Biochemist: What surface does this antibody Fv cover on its target, a conserved domain protein from Streptococcus?

Structural biologist: A patch of helices and loops, mixing acidic side chains with tyrosines and other nonpolar groups. Every structure and outcome here comes from computation, with no assay behind it.

Biochemist: The target is: MDAIRIYARSQVQPVLEKYIYQAYENDLKAIKVTVFYPVDDQEAKRIIELCRDIPAVLDAKWLFGTVIFKVYLKH

The starting Fv, numbered sequentially along each chain, is our first reference: VH: EVQLLESGGDLIQPGGSLRLSCAASGVTVSSHPMSWVRQAPGKGLEWVSIINTDGSTNYADSVKGRFTISRDNSKNTLYLQMHSLRAEDTAVYYCARQFFAYFMDVWGKGTTVTVSS VL: DIVMTQSPSFLSASVGDRVTITCRASQGVRRSLAWYQQKPGKAPKLLIQAARLLKSGVPSRFSGSGSGTEFTLTISSLQPEDFATYYCQQLYSVPFTFGQGTKVEIK

Predicted complex (target, then binder):
Amino acid sequence: MDAIRIYARSQVQPVLEKYIYQAYENDLKAIKVTVFYPVDDQEAKRIIELCRDIPAVLDAKWLFGTVIFKVYLKH
Amino acid sequence: EVQLLESGGDLIQPGGSLRLSCAASGVTVSSHPMSWVRQAPGKGLEWVSIINTDGSTNYADSVKGRFTISRDNSKNTLYLQMHSLRAEDTAVYYCARQFFAYFMDVWGKGTTVTVSS
Amino acid sequence: DIVMTQSPSFLSASVGDRVTITCRASQGVRRSLAWYQQKPGKAPKLLIQAARLLKSGVPSRFSGSGSGTEFTLTISSLQPEDFATYYCQQLYSVPFTFGQGTKVEIK
């Protein structure tokens, strides 16, 4: 499972949508998302909500204090 | 909330030209692929054309060389320029937002093109 | 071109019936398949995304299944508002072809 790498706040939604559906089609159960910018609680909440709004996503979790998120996919 | 509104449909003679517009609100036309789909009276849906986020385009064989899809990002509007119209182009034309290779989630209400002598 | 063939073309059913519509692709399309509902005089409405994923706001009696060349749309208990025409569409390769439609009518 390759990690999704996101370099700007404005790119979170389009990159998530594209790569999450690719992972879903390949029957992956989870993916890692790494952002390459600082993450505070507000940004972490925003990213989690964006993930949860994608129909292929079962759940998403922030690895607290990091720039890493785990995204769990539906089957 | 996302809305798409088509306009420019008309009654036109064979061989004529027409430009359809699709005004978008709540979505940026360059942020996702956008497609035109048509439906002749009493018939099923037929995909016509797509413009992708990178600006590349594709067309159904039935319209290649006669139709051109484009967008104007400053007006947030999608266009379908139609030339050399034929009776078989008579249809309701819908614009739709496409989510990559998976679905078309937002559709306009349609605009009617009638090509008749 | 990938030909999408729906079965049946017409379906007569009663409220409460379980309805199954199939869609066959002439070539594999993975999960790049959507289902739409269309009522007379209205634009199509998306029901099922990426073969299996129910669109938000669509009743849970609708479900989709399949991958590759064989797909089904199921309505577990038909309601009066479900009498419509249903289309599948492959979005795997251009041209993004639709099935011919399945008209579901009251018996």
């Amino acid at each position: 499972m390759d990690a999704i790498r996101i370099y700007a706040r404005s790119q979170v939604q389009p990159v998530l949508e594209k790569y999450i559906y690719q992972a879903y089609e390949n029957d992956l159960k989870a993916i890692k998302v790494t952002v390459f910018y600082p993450v505070d609680d507000q940004e972490a909440k925003r990213i989690i909500e964006l993930c949860r709004d994608i129909p292929a996503v079962l759940d998403a979790k922030w690895l607290f204090g990091t720039v890493i998120f785990k995204v769990y996919l539906k089957h | 909330e996302v809305q798409l509104l088509e306009s420019g449909g008309d009654l036109i003679q064979p061989g004529g030209s027409l430009r359809l517009s699709c005004a978008a609100s709540g979505v940026t036309v360059s942020s996702h692929p956008m497609s035109w789909v048509r439906q002749a009276p009493g018939k099923g849906l037929e995909w016509v054309s797509i413009i992708n986020t990178d600006g590349s385009t594709n067309y159904a064989d039935s319209v290649k060389g006669r139709f051109t899809i484009s967008r104007d990002n400053s007006k947030n509007t999608l266009y379908l320029q139609m030339h050399s119209l034929r009776a078989e182009d008579t249809a309701v034309y819908y614009c739709a937002r496409q989510f990559f290779a998976y679905f078309m989630d937002v559709w306009g209400k349609g605009t009617t093109v009638t090509v008749s002598s | 071109d990938i030909v999408m063939t729906q079965s049946p073309s017409f379906l007569s059913a009663s409220v409460g019936d379980r309805v199954t519509i199939t869609c066959r692709a002439s070539q594999g399309v993975r999960r790049s398949l959507a289902w739409y509902q269309q009522k007379p005089g209205k634009a199509p409405k998306l029901l099922i995304q990426a073969a299996r994923l129910l669109k938000s706001g669509v009743p849970s009696r609708f479900s989709g299944s399949g991958s590759g060349t064989e797909f089904t749309l199921t309505i577990s208990s038909l309601q009066p508002e479900d009498f419509a025409t249903y289309y599948c569409q492959q979005l795997y390769s251009v041209p993004f072809t639709f099935g011919q439609g399945t008209k579901v009518e009251i018996k």

Take VL Arg52→Tyr, in CDR-L2. Does it leave predicted binding unchanged?

Structural biologist: The starting Fv has no reliable pose, so the arginine's partners are unknown. Predicted binding goes down. The mutant also lacks a settled pose, though losing a positive charge could matter on this acidic surface.

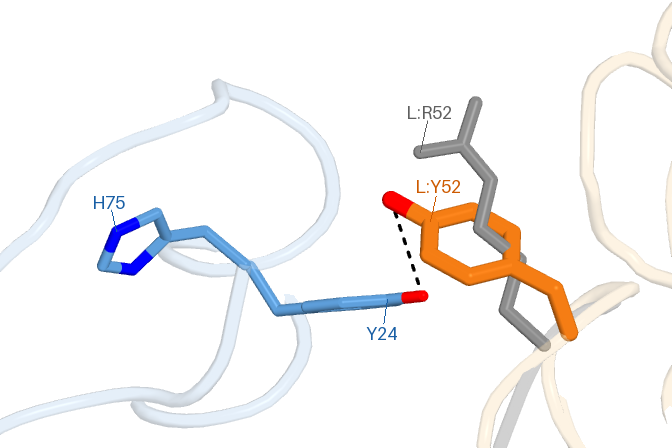
VL Arg52→Tyr with target Tyr24 and His75, showing the old side chain in gray, the new in orange and the target in blue. Dashes in these pictures mark polar contacts in a single prediction; the text counts only contacts that most of the models share.

Biochemist: Tell me whether VH Phe103→Leu + VL Arg31→Tyr, in CDR-H3 and CDR-L1, gains or loses predicted affinity.

Structural biologist: Neither old residue can be placed against the target. The mutant loses predicted affinity. Its pose is uncertain too, and I can't apportion the loss between the mutations.

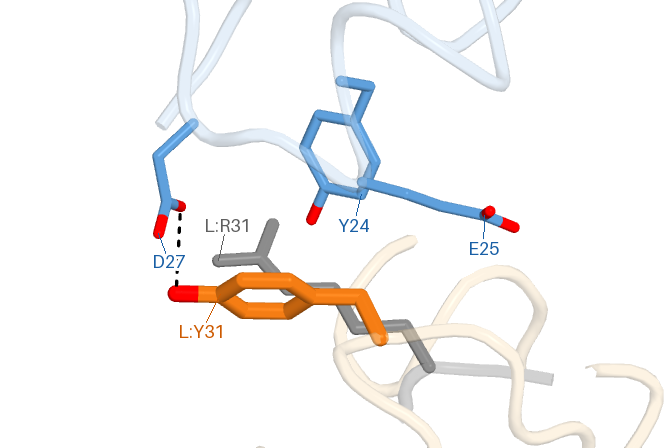
VL Arg31→Tyr with target Tyr24, Glu25 and Asp27.

Biochemist: What does VL Ser32→Lys, in CDR-L1, do to binding?

Structural biologist: The serine's contacts are likewise unknown. The mutation strengthens predicted binding. A definite pose emerges, with the lysine lying against target Glu25 in a salt bridge, which plausibly helps anchor the loop. This becomes the reference.

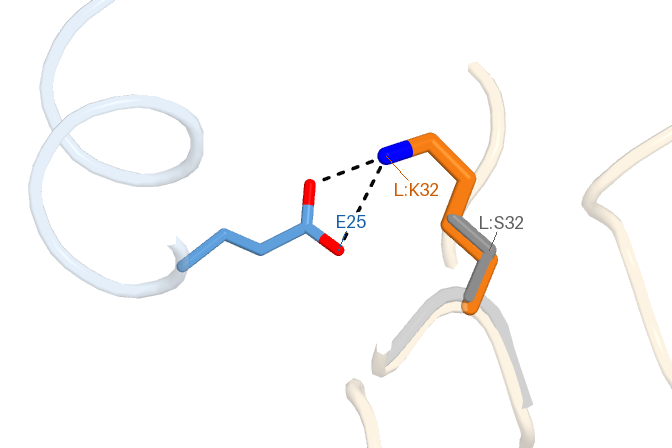
VL Ser32→Lys with target Glu25.

Biochemist: I only have budget for predicted improvements. Does VL Arg52→Val qualify?

Structural biologist: The arginine just grazes target Tyr24 and His75. It doesn't qualify; predicted binding falls sharply, and the pose becomes uncertain again. Such light contacts don't explain that. Both tyrosine and valine remove the charge, so longer-range attraction may matter.

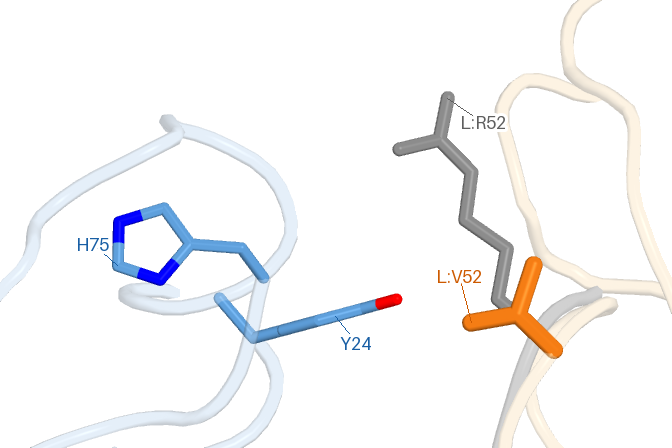
VL Arg52→Val with target Tyr24 and His75.

Biochemist: Does VH Phe100→Trp, in CDR-H3, favour binding or disfavour it?

Structural biologist: The phenylalanine rests against target Glu17 and Lys18. The prediction favours the mutation. Tryptophan keeps both contacts and hydrogen-bonds to Glu17, as VH His32 now does, while VL Leu53 leaves target Pro55. The indole probably helps by offering a broader ring and an NH donor. We carry it forward.

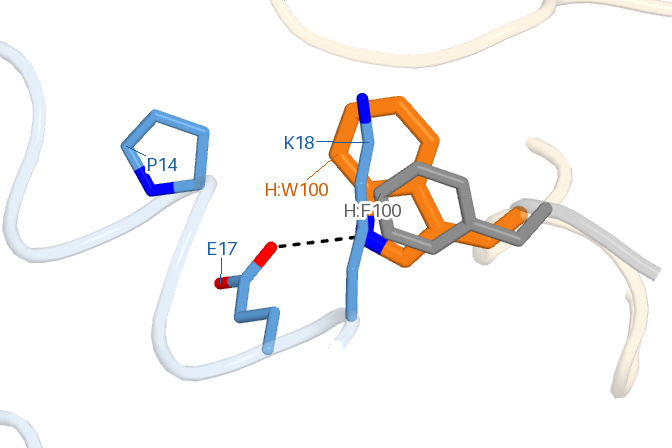
VH Phe100→Trp with target Pro14, Glu17 and Lys18.

Biochemist: Does VH His32→Tyr + VH Ala101→Met leave binding unchanged?

Structural biologist: His32, in CDR-H1, hydrogen-bonds to target Glu17; Ala101, in CDR-H3, has no stable partner. Yes, predicted binding is about the same. Tyrosine keeps the bond and adds packing on Glu17, so it may simply fill the histidine's role. Methionine finds no lasting contact. The reference stays.

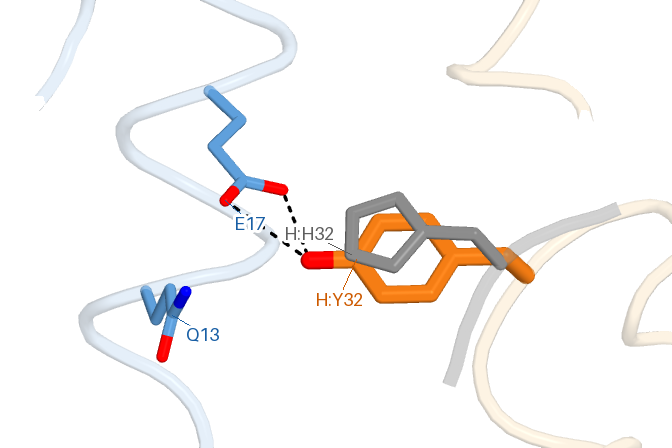
VH His32→Tyr with target Gln13 and Glu17.

Biochemist: Does VH Ala101→Met + VL Lys55→His gain or lose affinity?

Structural biologist: Neither the alanine nor this CDR-L2 lysine consistently touches the target. The mutant gains predicted affinity. The new residues make no lasting contacts either, although VL framework Gln49 gains a hydrogen bond to target Tyr21. The effect may be indirect, and neither mutation can be credited alone. Both join the reference.

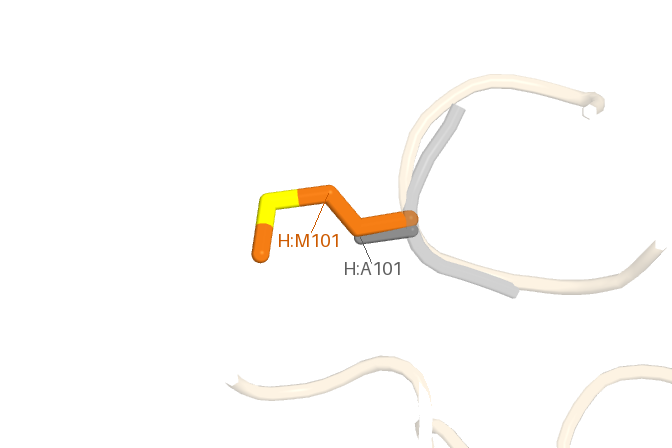
VH Ala101→Met, with no target residue near enough to draw.

Biochemist: What does VH Ser31→Asp, in CDR-H1, do?

Structural biologist: The serine has no regular target contact. The mutation weakens predicted binding. Aspartate finds no partner either, but VH His32 and Trp100 lose their hydrogen bonds to target Glu17, and Trp100 leaves target Pro14. VL Leu53 regains target Pro55. The added charge may unsettle this arrangement around Glu17.

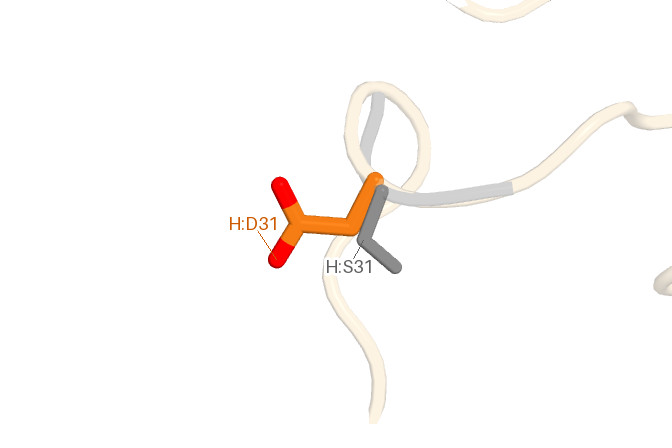
VH Ser31→Asp, with the old binder overlaid on the new pose and no target residue near enough to draw.

Biochemist: Would VH Tyr102→Asn, in CDR-H3, earn a place in my budget?

Structural biologist: The tyrosine lies against target Tyr21 and Glu25, hydrogen-bonding to the latter. It would; predicted binding goes up. Asparagine makes no persistent contact, but the pose shifts. VH Trp100 gains packing on Tyr21 and a hydrogen bond to the backbone of target Glu17. VH Phe99 trades Glu17 and Tyr21 for target Asp53, and VH His32 releases Glu17. Removing the ring probably lets the loop seat better. This is now the reference.

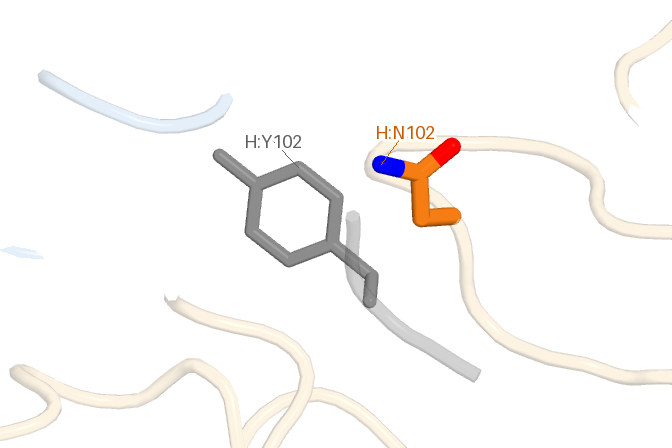
VH Tyr102→Asn, with the old binder overlaid on the new pose and no target residue near enough to draw.

Biochemist: Is VH Met101→Ala + VL Lys32→Trp favourable or unfavourable?

Structural biologist: In this pose both old residues sit against target Tyr21. The prediction is unfavourable. Alanine still touches Tyr21, while tryptophan hydrogen-bonds to it and packs against it and target Tyr24 and Glu25. The VH loops gain contacts too, but VL Arg31 loses its packing on Tyr21 and hydrogen bonds to Tyr21 and Glu25. The bulky ring may displace that neighbour, though the lost charge or methionine could also matter.

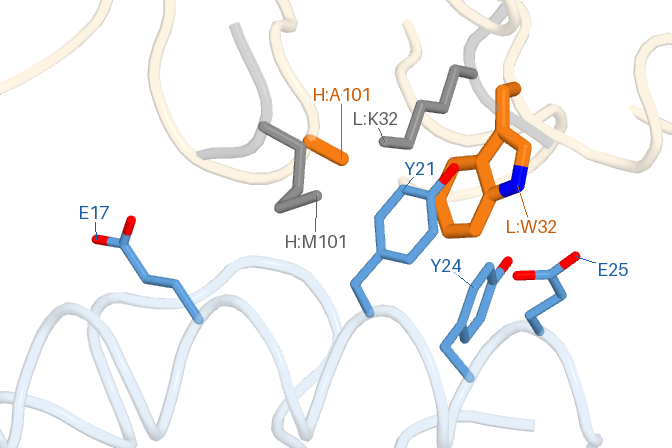
VL Lys32→Trp + VH Met101→Ala with target Glu17, Tyr21, Tyr24 and Glu25.

Biochemist: Does VL Ala50→Glu, in CDR-L2, leave binding as it is?

Structural biologist: The alanine nestles against target Tyr24 and hydrogen-bonds to it through its backbone. No, predicted binding drops steeply. Glutamate presses against target Tyr21, Tyr24 and Glu25, bringing two negative charges together. The pose shifts, and VH Trp100 loses its hold on target Glu17. Repulsion and extra bulk are the likely causes.

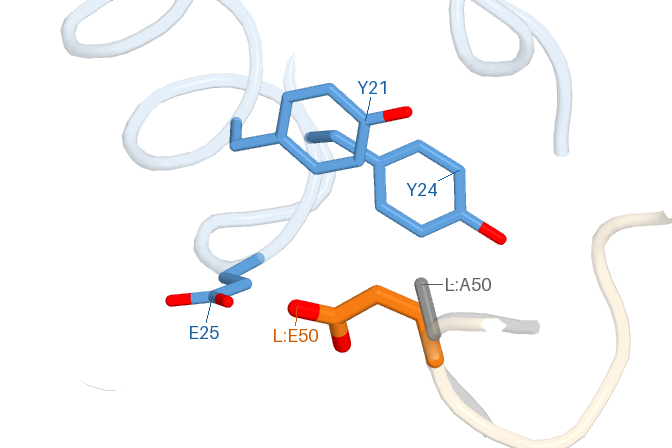
VL Ala50→Glu with target Tyr21, Tyr24 and Glu25.

Biochemist: On the current reference, does VH Ser31→Asp gain or lose affinity?

Structural biologist: The serine still has no steady partner. Neither; predicted affinity is essentially unchanged, and aspartate also makes no lasting contact. The VH His32 bond to target Glu17 that it disturbed earlier is already gone, which may explain the difference. We keep serine.

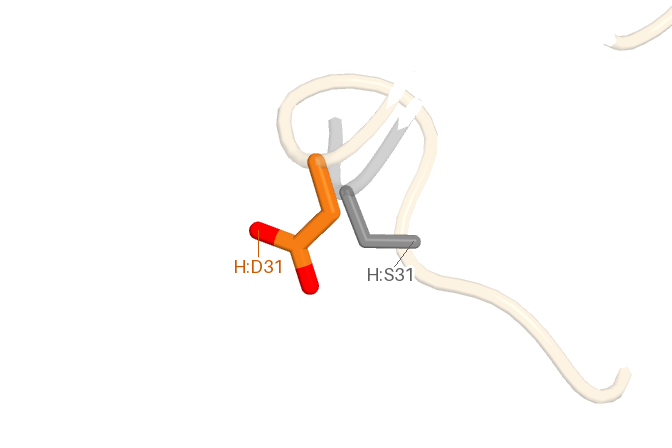
VH Ser31→Asp, with no target residue near enough to draw.

Biochemist: What does VL Arg30→Gly + VL Tyr92→Glu do?

Structural biologist: Arg30, in CDR-L1, packs and forms a salt bridge with target Glu25; Tyr92, in CDR-L3, has no regular contact. Predicted binding holds steady. Glycine only brushes target Tyr21 and Glu25, and glutamate finds no partner. However, the backbones of VL Arg31 and Lys32 gain hydrogen bonds to Glu25 and Tyr21 respectively, perhaps compensating. The reference stands.

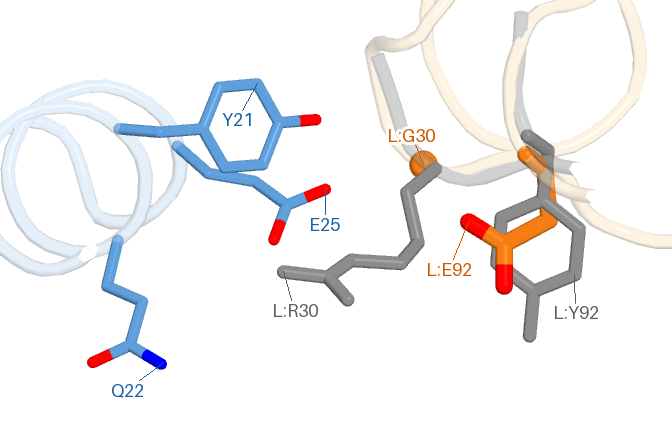
VL Arg30→Gly + VL Tyr92→Glu with target Tyr21, Gln22 and Glu25.

Biochemist: Does VH His32→Tyr + VL Arg30→Gly qualify for the budget?

Structural biologist: The histidine now lacks a stable contact, and the arginine pairs with target Glu25. It doesn't; predicted binding is flat. Tyrosine finds no partner, and the same two backbone hydrogen bonds appear beside the glycine. That salt bridge seems replaceable, although glycine always comes with another mutation. Neither change is kept.

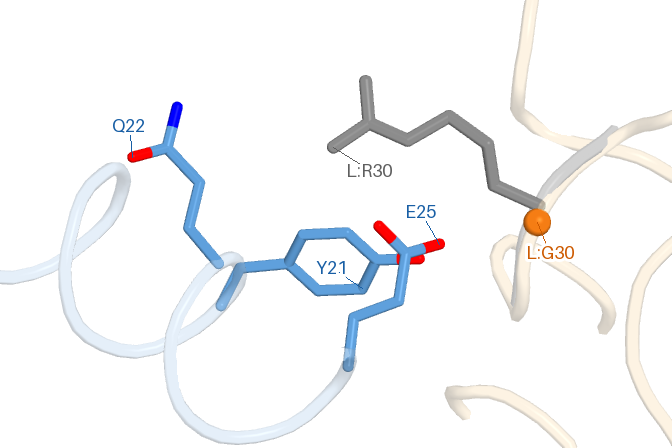
VL Arg30→Gly with target Tyr21, Gln22 and Glu25.

Biochemist: Does VH Phe99→Val, in CDR-H3, favour binding or disfavour it?

Structural biologist: The phenylalanine leans on target Asp53. Neither, the prediction suggests. Valine loses that contact, while VH Met101 picks up target Glu17. A ring against an aspartate probably contributes little. The reference is unchanged.

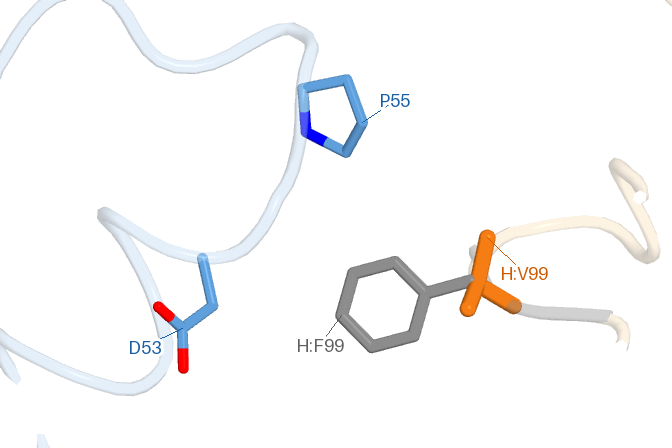
VH Phe99→Val with target Asp53 and Pro55.

Biochemist: Which design comes out best?

Structural biologist: The one carrying VH Phe100→Trp + VH Ala101→Met + VH Tyr102→Asn + VL Ser32→Lys + VL Lys55→His. It has a confident modelled interface and far better predicted binding than the start: VH: EVQLLESGGDLIQPGGSLRLSCAASGVTVSSHPMSWVRQAPGKGLEWVSIINTDGSTNYADSVKGRFTISRDNSKNTLYLQMHSLRAEDTAVYYCARQFWMNFMDVWGKGTTVTVSS VL: DIVMTQSPSFLSASVGDRVTITCRASQGVRRKLAWYQQKPGKAPKLLIQAARLLHSGVPSRFSGSGSGTEFTLTISSLQPEDFATYYCQQLYSVPFTFGQGTKVEIK

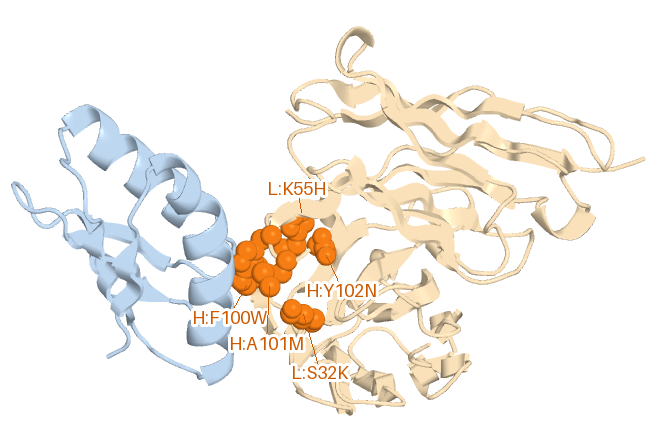
The final complex, with the target pale blue, the binder pale orange and side chains that differ from the start as orange spheres.

Biochemist: So what does this target want from a binder?

Structural biologist: The predictions favour a large aromatic hydrogen-bond donor at VH 100, where tryptophan spans target Glu17, Tyr21, Ile54, Pro55 and Ala56. They also favour asparagine over tyrosine at VH 102. VH Met101 and VL Lys32 pack on Tyr21, while nonpolar VL Leu53 covers target Tyr24, Pro55, Ala56 and Lys74.

Positive charge on VL suits the acidic side of the patch. VL Arg31 and Arg52 both form salt bridges with target Asp27, and Arg31 also grips Tyr21, Tyr24 and Glu25. VL Arg30 and VH Phe99 look more negotiable. Small alanine fits against Tyr24 at VL 50.

The predictions argue against an acid at VL 50, an uncharged replacement for VL Arg52 and, less certainly, aromatic rings at VL 31 or 32.